# Shaping a minibinder against a PaaI family thioesterase

The target is a PaaI family thioesterase from Alphaproteobacteria, possibly one domain of a larger protein.

Target sequence: MSAPGEGQTGLEILTEWKASGKAPGFAGLLGFSVADFGPGYAHLDCPIRPEHANLMKGVHGGVMAGLMDAVTGCALLTLLGSNERFATTDLQVRYLKGAPSDAKRLRAEADIVHRGRTLCVAETRVCSPDGTVHARGSASMMIRPVKRASEDG

The starting design, a minibinder of 92 residues: SEEDRKEDLQGQIGQTWVDMRDAARRDPKVKAQMMEKLHDLLLLARAGASLADAEKALDDIVKALGSDSSPEAKEFVALAKRLVELYKQFKQ

Predicted structure:
Amino acid sequence: MSAPGEGQTGLEILTEWKASGKAPGFAGLLGFSVADFGPGYAHLDCPIRPEHANLMKGVHGGVMAGLMDAVTGCALLTLLGSNERFATTDLQVRYLKGAPSDAKRLRAEADIVHRGRTLCVAETRVCSPDGTVHARGSASMMIRPVKRASEDG
Amino acid sequence: SEEDRKEDLQGQIGQTWVDMRDAARRDPKVKAQMMEKLHDLLLLARAGASLADAEKALDDIVKALGSDSSPEAKEFVALAKRLVELYKQFKQ
């Protein structure tokens, strides 16, 4: 998930995304939309398209991983000011149950479980509308404050 | 340093938000009302709201939950007070 735009907080970015339906960057490429968010959590939806299919006519695991990566970043964005950026340092995914390629939609949910000075950790999962959990995971992210540059560095 | 102090306070603020979310979730009676008030407070803080606005939001939380004896409601109110104190320190 990319950093907030110039002068925007993470909450402002998510609010605009939800209202407009225009997902930024990679989330737009995969067709993610914001379902809900609040303090330290976010939910994203991914309507399933034929382009999401793997060779076995199921939803590609990479779609679920991409959704989990995006939703954990969104959950952290709810806690970031306009002067903060972050980078994901690891994403761990455990696939539990496949989703059929004719699934209508998947939902990813993430909760921030630790918001340290620089290290942040989220838990996440991908579910279908009937409550089936298809994948679980976690992400570690590092906050990178925006600071004034010195001459040397 | 001042940068280190502010970064540390931002972490404590963020974790306090997380703890408030968790407390609200543990009591279904409190959950929807408190998550909405917490979301409102977060939006005020992000919009550059004054400390007076933050204290008013805290008053609203205390009025809504101050007589509720449940451990989750007491924890939520205590965390909201801590959040306002952390914001005061951050704005110094």

The site on the target combines a hydrophobic patch around L11, P39 and L79, a strand running from D111 to R115, and the positively charged loop residues R117 and K147. The binder's first helix lies along the strand and reaches those loops, while its second faces the patch.

All structures and outcomes here are model-based predictions, and none has been tested experimentally. Mutations always refer to the binder. Each mutant is made from, and compared with, the reference: the best design so far.

## The hydrophobic patch and the neighboring strand

Binder W17 rests on target P39 and L79, and binder L38 on P39. Is the effect of W17->M/L38->F on affinity enhancing, neutral or detrimental?

Prediction: Enhancing, and this mutant becomes the reference. M17 keeps the contact with L79, F38 covers P39, and binder R46 gains a hydrogen bond to the L79 backbone. A flexible methionine and an aromatic ring may share the patch more comfortably, though neither mutation can be credited alone.

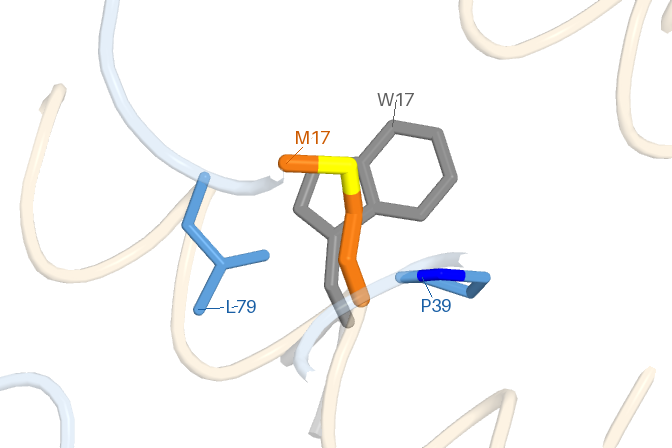
W17->M beside target P39 and L79, with the old side chain in gray, the new one in orange and target residues in blue. Throughout, dashed lines are the polar contacts of just the one model drawn; the discussion ignores those that don't recur across predictions.

Binder R21 lies against target P39, Y41 and D111 and hydrogen-bonds to the backbone of G40 and I112. Binder R25 forms a salt bridge with D111. Is the binder improved by R21->K/R25->K?

Prediction: It appears not; binding worsens sharply. Both lysines pair with D111, but the hydrogen bond to G40 disappears, as does the one from binder R46 to L79. Charge alone seems insufficient: arginine's branched tip can probably bridge backbone oxygens that lysine cannot reach together.

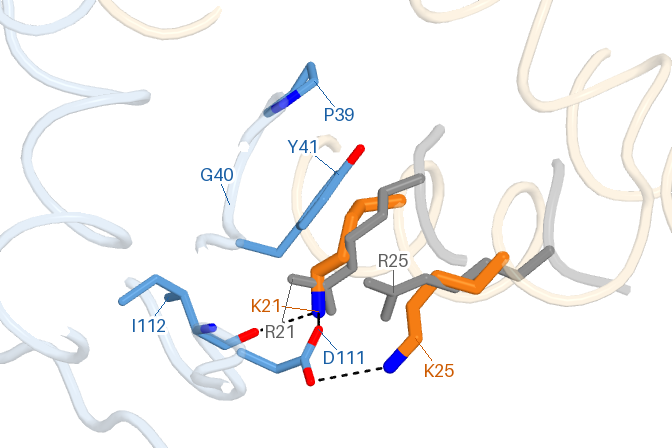
R21->K/R25->K with target P39, G40, Y41, D111 and I112.

Binder G11 grazes target R115 and G116, and binder Q15 hydrogen-bonds to the R115 backbone. Would you expect G11->S/Q15->T to hold the target more firmly than the reference does?

Prediction: No, much less firmly. S11 meets target R117, T15 loses the hydrogen bond, and the binder shifts. Threonine is probably too short to replace glutamine, and even serine may crowd the space that glycine leaves.

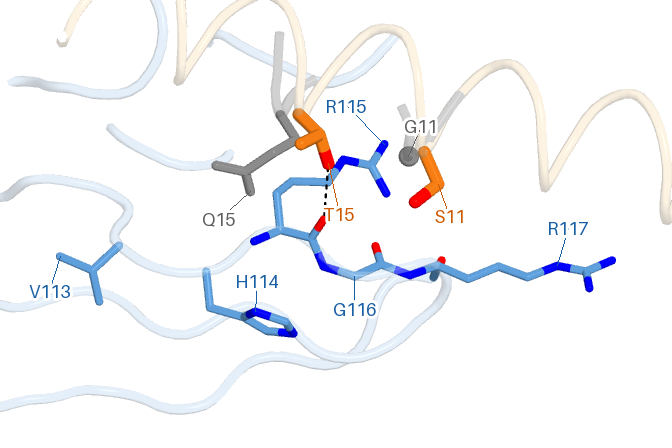
G11->S/Q15->T along target V113 to R117.

Binder V18 sits on target I112, beside the backbone hydrogen bonds made by binder R21. Is V18->I/R21->L a good or a bad idea for binding?

Prediction: A bad idea; binding drops steeply. The modelled complex is too uncertain for its contacts to be read. Leucine's side chain cannot donate hydrogen bonds, which is a plausible cause, but the larger isoleucine may also contribute.

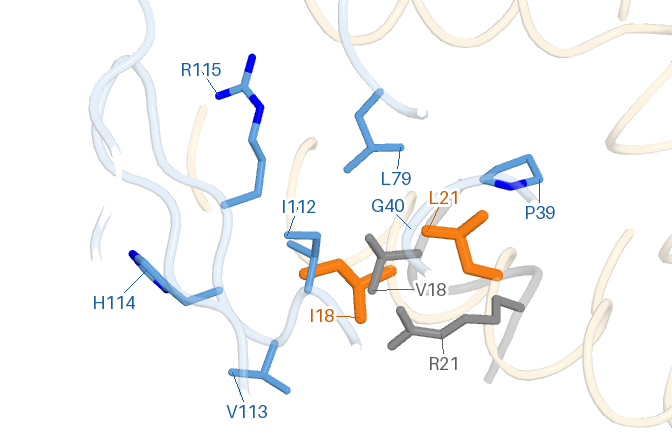
V18->I/R21->L near target P39, G40, L79 and I112 to R115.

Binder M17 touches target L79, while binder R21 links G40 and I112. How would you classify M17->W/R21->Y: enhancing, neutral or detrimental?

Prediction: Strongly detrimental. W17 regains its original contacts with P39 and L79, but Y21 only leans on target Y41. Aromatic packing seems a poor substitute for the backbone hydrogen bonds, although restoring tryptophan may carry its own cost.

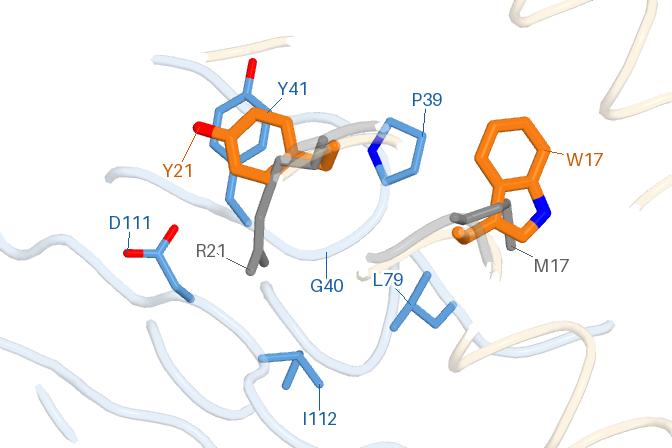
M17->W/R21->Y with target P39, G40, Y41, L79, D111 and I112.

## Where the two helices meet the target

Binder R25 pairs with target D111. Binder R46 hydrogen-bonds to the L79 backbone, touches L80 and pairs with E84, while sitting near the like charge of target R115. Does R25->H/R46->P improve the binder?

Prediction: It appears not; binding is much weaker. Neither new residue keeps a lasting contact, although binder R21 now forms a salt bridge with D111. Histidine is shorter than arginine and mostly uncharged, and proline may distort the second helix.

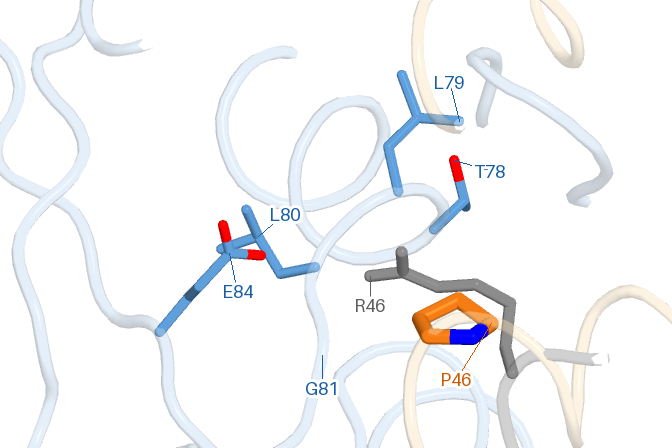
R46->P beside target T78 to G81 and E84.

Binder G14, in the first helix, only brushes target L79 and R115. Do you think G14->W leaves the target bound more firmly?

Prediction: No, far less firmly, and no reliable binding arrangement emerges. The helix probably passes so close to the target here that a tryptophan has nowhere to go.

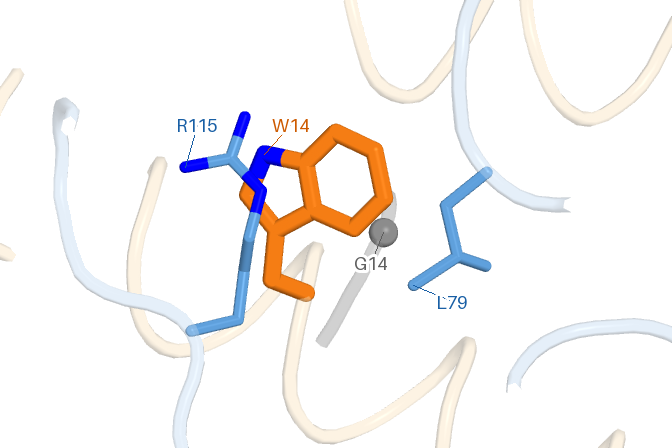
G14->W with target L79 and R115.

Binder M35 and H39, in the second helix, have no consistent contact with the target. What about M35->K/H39->F: good idea or bad?

Prediction: A good idea; affinity rises, and both mutations join the reference. F39 settles against target F37, while K35 finds no regular partner and binder Q10 loses a hydrogen bond to target E84. Extra hydrophobic contact is a likely explanation, though the mutations are not separated here.

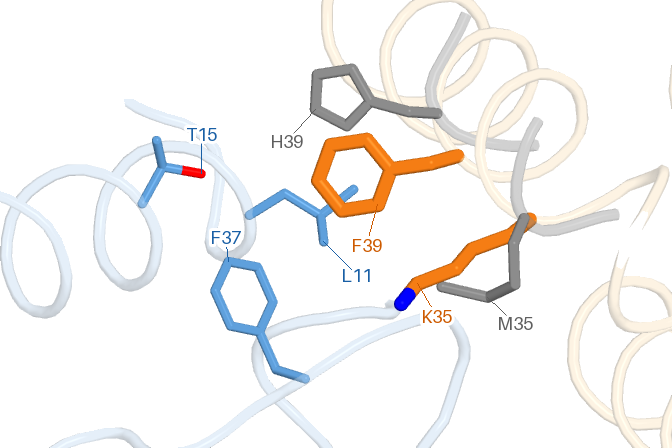
M35->K/H39->F near target L11, T15 and F37.

Binder R21 still holds the backbone of target G40 and I112, and binder F39 lies on F37. Is R21->H/F39->K enhancing, neutral or detrimental?

Prediction: Detrimental, by a wide margin. H21 touches Y41 and hydrogen-bonds to D111 but loses the backbone bonds, and K39 merely skims target P39. A new salt bridge from binder K35 to target D36 apparently cannot offset the losses.

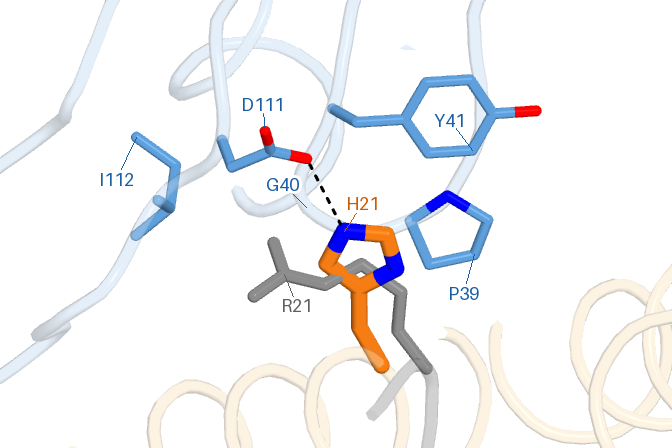
R21->H with target P39, G40, Y41, D111 and I112.

Binder L43, further along the second helix, rests against target L11. Is the binder improved by L43->K?

Prediction: It appears so, and K43 is carried forward. The lysine hardly meets L11, while binder R46 now presses against L79. The contacts do not clearly explain the gain; perhaps this position is exposed enough to suit a polar residue.

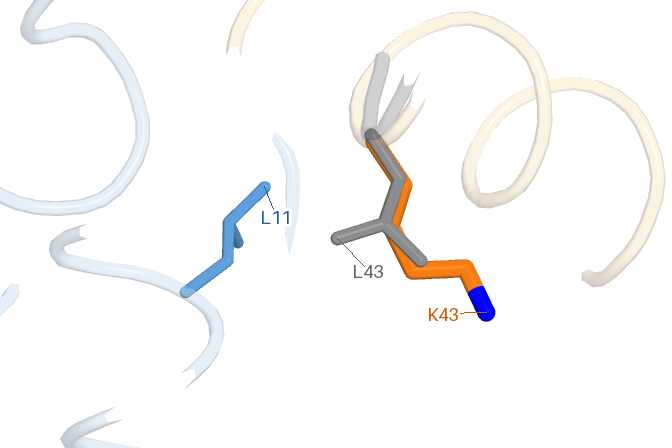
L43->K beside target L11.

Binder G14 lies just within reach of target L79 and R115, and binder F38 covers P39. Might G14->P/F38->Q give a firmer hold than the reference has?

Prediction: No, a much looser one. P14 presses on L79 and R115, and Q38 still touches P39. However, binder M17 moves from L79 to P39, and binder D4 loses its salt bridge with target R117. Proline may crowd and bend the helix, while glutamine offers P39 a less hydrophobic partner.

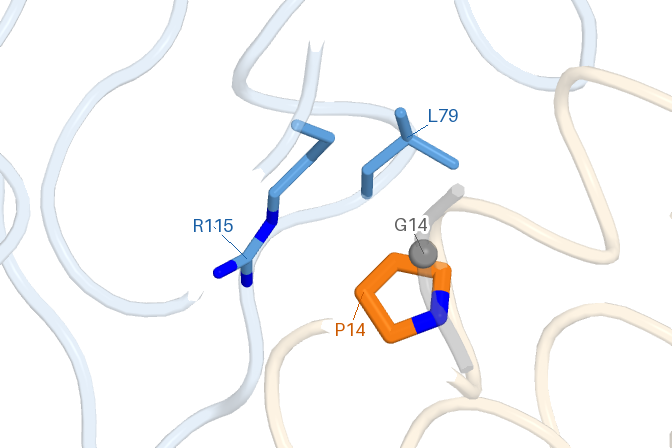
G14->P with target L79 and R115.

Binder G11 makes only glancing contact with target R115, G116 and R117. Is G11->W good or bad for binding?

Prediction: Bad; binding falls a long way. W11 lies against those residues and hydrogen-bonds to the R115 backbone, but the binder is displaced. Binder D4 loses its salt bridge with R117, E7 its packing there, and Q15 its hydrogen bond. Together with the serine mutant, this suggests that a side chain here disturbs the helix's fit.

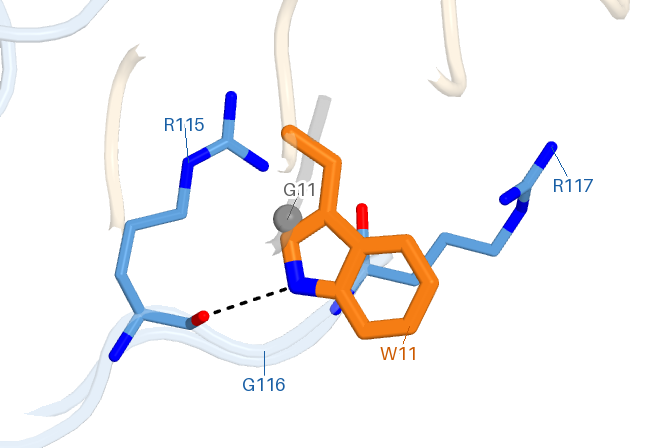
G11->W against target R115, G116 and R117.

## The second helix and the charged rim

Binder A45 has no persistent target contact. Binder R46 touches target L11 and L79 and hydrogen-bonds to the L79 backbone, close to the positive R115. Where does A45->V/R46->L fall: enhancing, neutral or detrimental?

Prediction: Enhancing, so both mutations are kept. L46 retains the packing on L11 and L79, and V45 stays clear of the target. Removing charge repulsion while preserving contact may outweigh the lost hydrogen bond, though valine could also help within the binder.

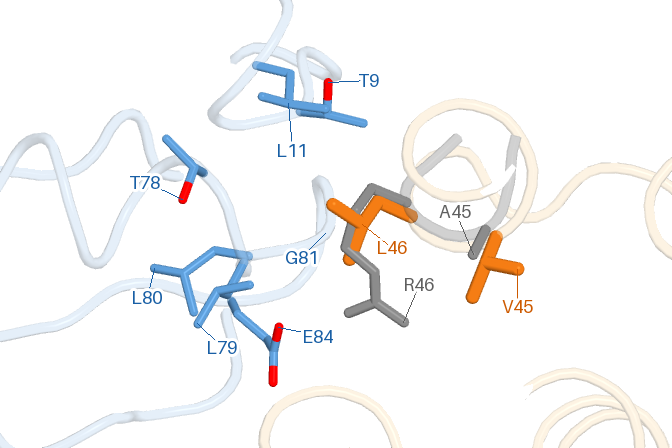
A45->V/R46->L near target T9, L11, T78 to G81 and E84.

Binder F39 now lies against both L11 and F37 of the target. Does F39->L make a better binder?

Prediction: It appears not; little changes, and F39 stays. L39 keeps L11 but loses F37, suggesting that a hydrophobic side chain is enough and the ring is optional.

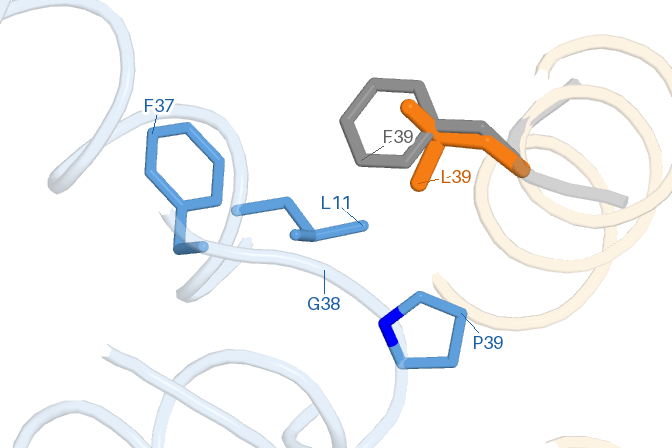
F39->L with target L11, F37, G38 and P39.

Binder L42 sits against target L11 and P39. What is your view: does L42->A bind the target more firmly?

Prediction: Yes, more firmly, giving a new reference. A42 touches only P39, but binder M17 now reaches P39 too, R21 moves its packing from P39 to G40, and K35 pairs with target D36. The smaller side chain probably lets its neighbors settle better.

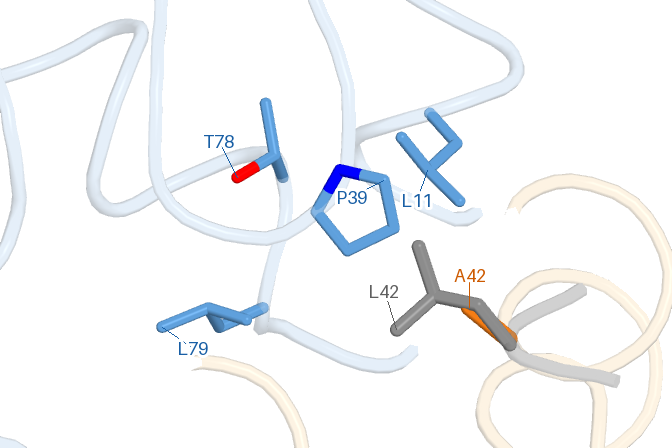
L42->A among target L11, P39, T78 and L79.

Binder K35 now has that salt bridge with target D36. Is K35->S a good move or a bad one?

Prediction: Neither, really; binding holds steady and K35 remains. S35 has no regular partner, while binder F39 adds a contact with target G38. The salt bridge seems dispensable, perhaps because water competes for it.

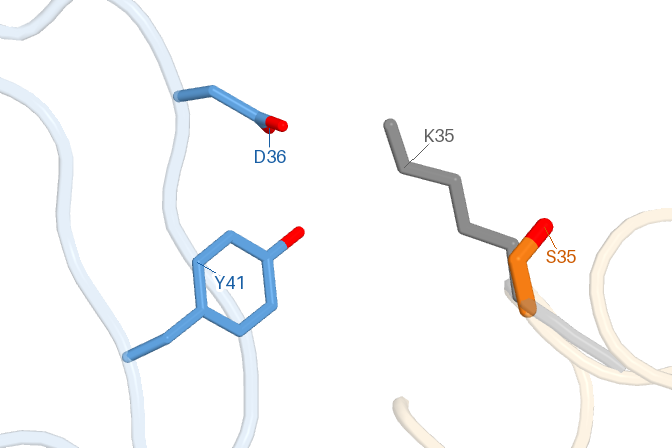
K35->S near target D36 and Y41.

Binder E3, at the start of the first helix, lies against target K147 and forms a salt bridge with it. Would you call E3->K enhancing, neutral or detrimental?

Prediction: Neutral, so the reference keeps E3. K3 loses K147 and only grazes target P145. At this peripheral position, flexible side chains can probably turn away from a like charge at little cost.

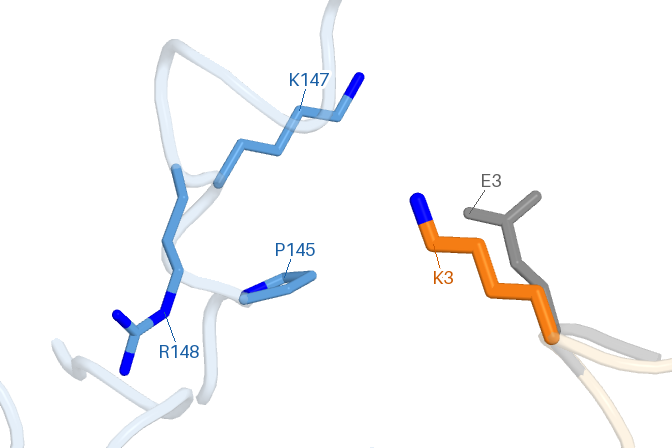
E3->K with target P145, K147 and R148.

Binder D8 brushes target R117, and binder L46 rests on L11 and L79. Is the binder improved by D8->I/L46->N?

Prediction: It appears not; binding is about the same, and neither mutation is kept. I8 lies against R117, while N46 turns to target T9 and L80 and hydrogen-bonds to the T78 backbone. Position 46 may accept different uncharged residues, unless the two mutations offset each other.

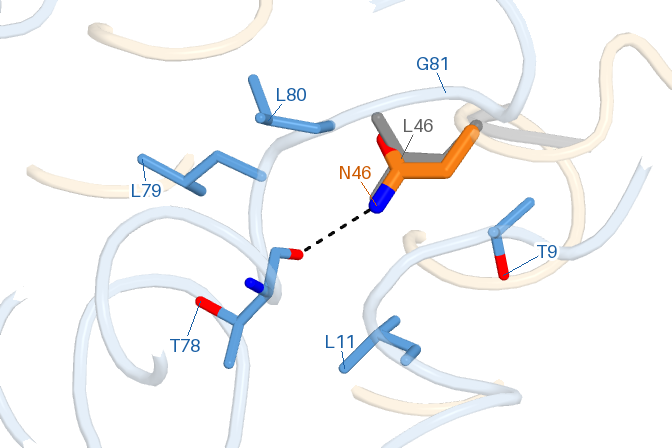
L46->N among target T9, L11 and T78 to G81.

## The whole interface

The best design carries W17->M/M35->K/L38->F/H39->F/L42->A/L43->K/A45->V/R46->L. It is predicted to bind far better than the starting design, and its interface is modelled with confidence.

Final sequence: SEEDRKEDLQGQIGQTMVDMRDAARRDPKVKAQMKEKFFDLAKLVLAGASLADAEKALDDIVKALGSDSSPEAKEFVALAKRLVELYKQFKQ

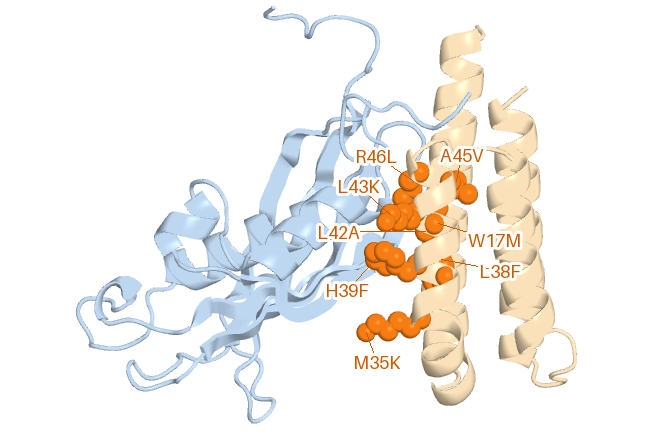
The whole final complex, with the target in pale blue, the binder in pale orange and side chains that differ from the start as orange spheres.

So what does this target want from a binder? In the first helix, the predictions favor R21 bridging the backbone of target G40 and I112. Every mutant replacing it fares far worse, although each also carries another mutation. They favor glycine at 11 and 14, where the helix passes close to the target. The favored design also keeps binder Q15 bonded to the R115 backbone, V18 on I112, R25 paired with D111, and acidic D4 and E7 facing R117.

Over the target's patch of L11, F37, P39 and L79, the predictions favor hydrophobic residues of the right size: methionine at binder position 17, phenylalanine at 38, phenylalanine or leucine at 39, and a small alanine at 42. They prefer lysine to leucine at 43, and lean toward an uncharged leucine or asparagine at 46. The salt bridges from binder positions 3 and 35 appear optional.

The predictions argue against bulk at 11 or 14, proline within the contacting helices, and trading the backbone hydrogen bonds of R21 for charge or packing alone.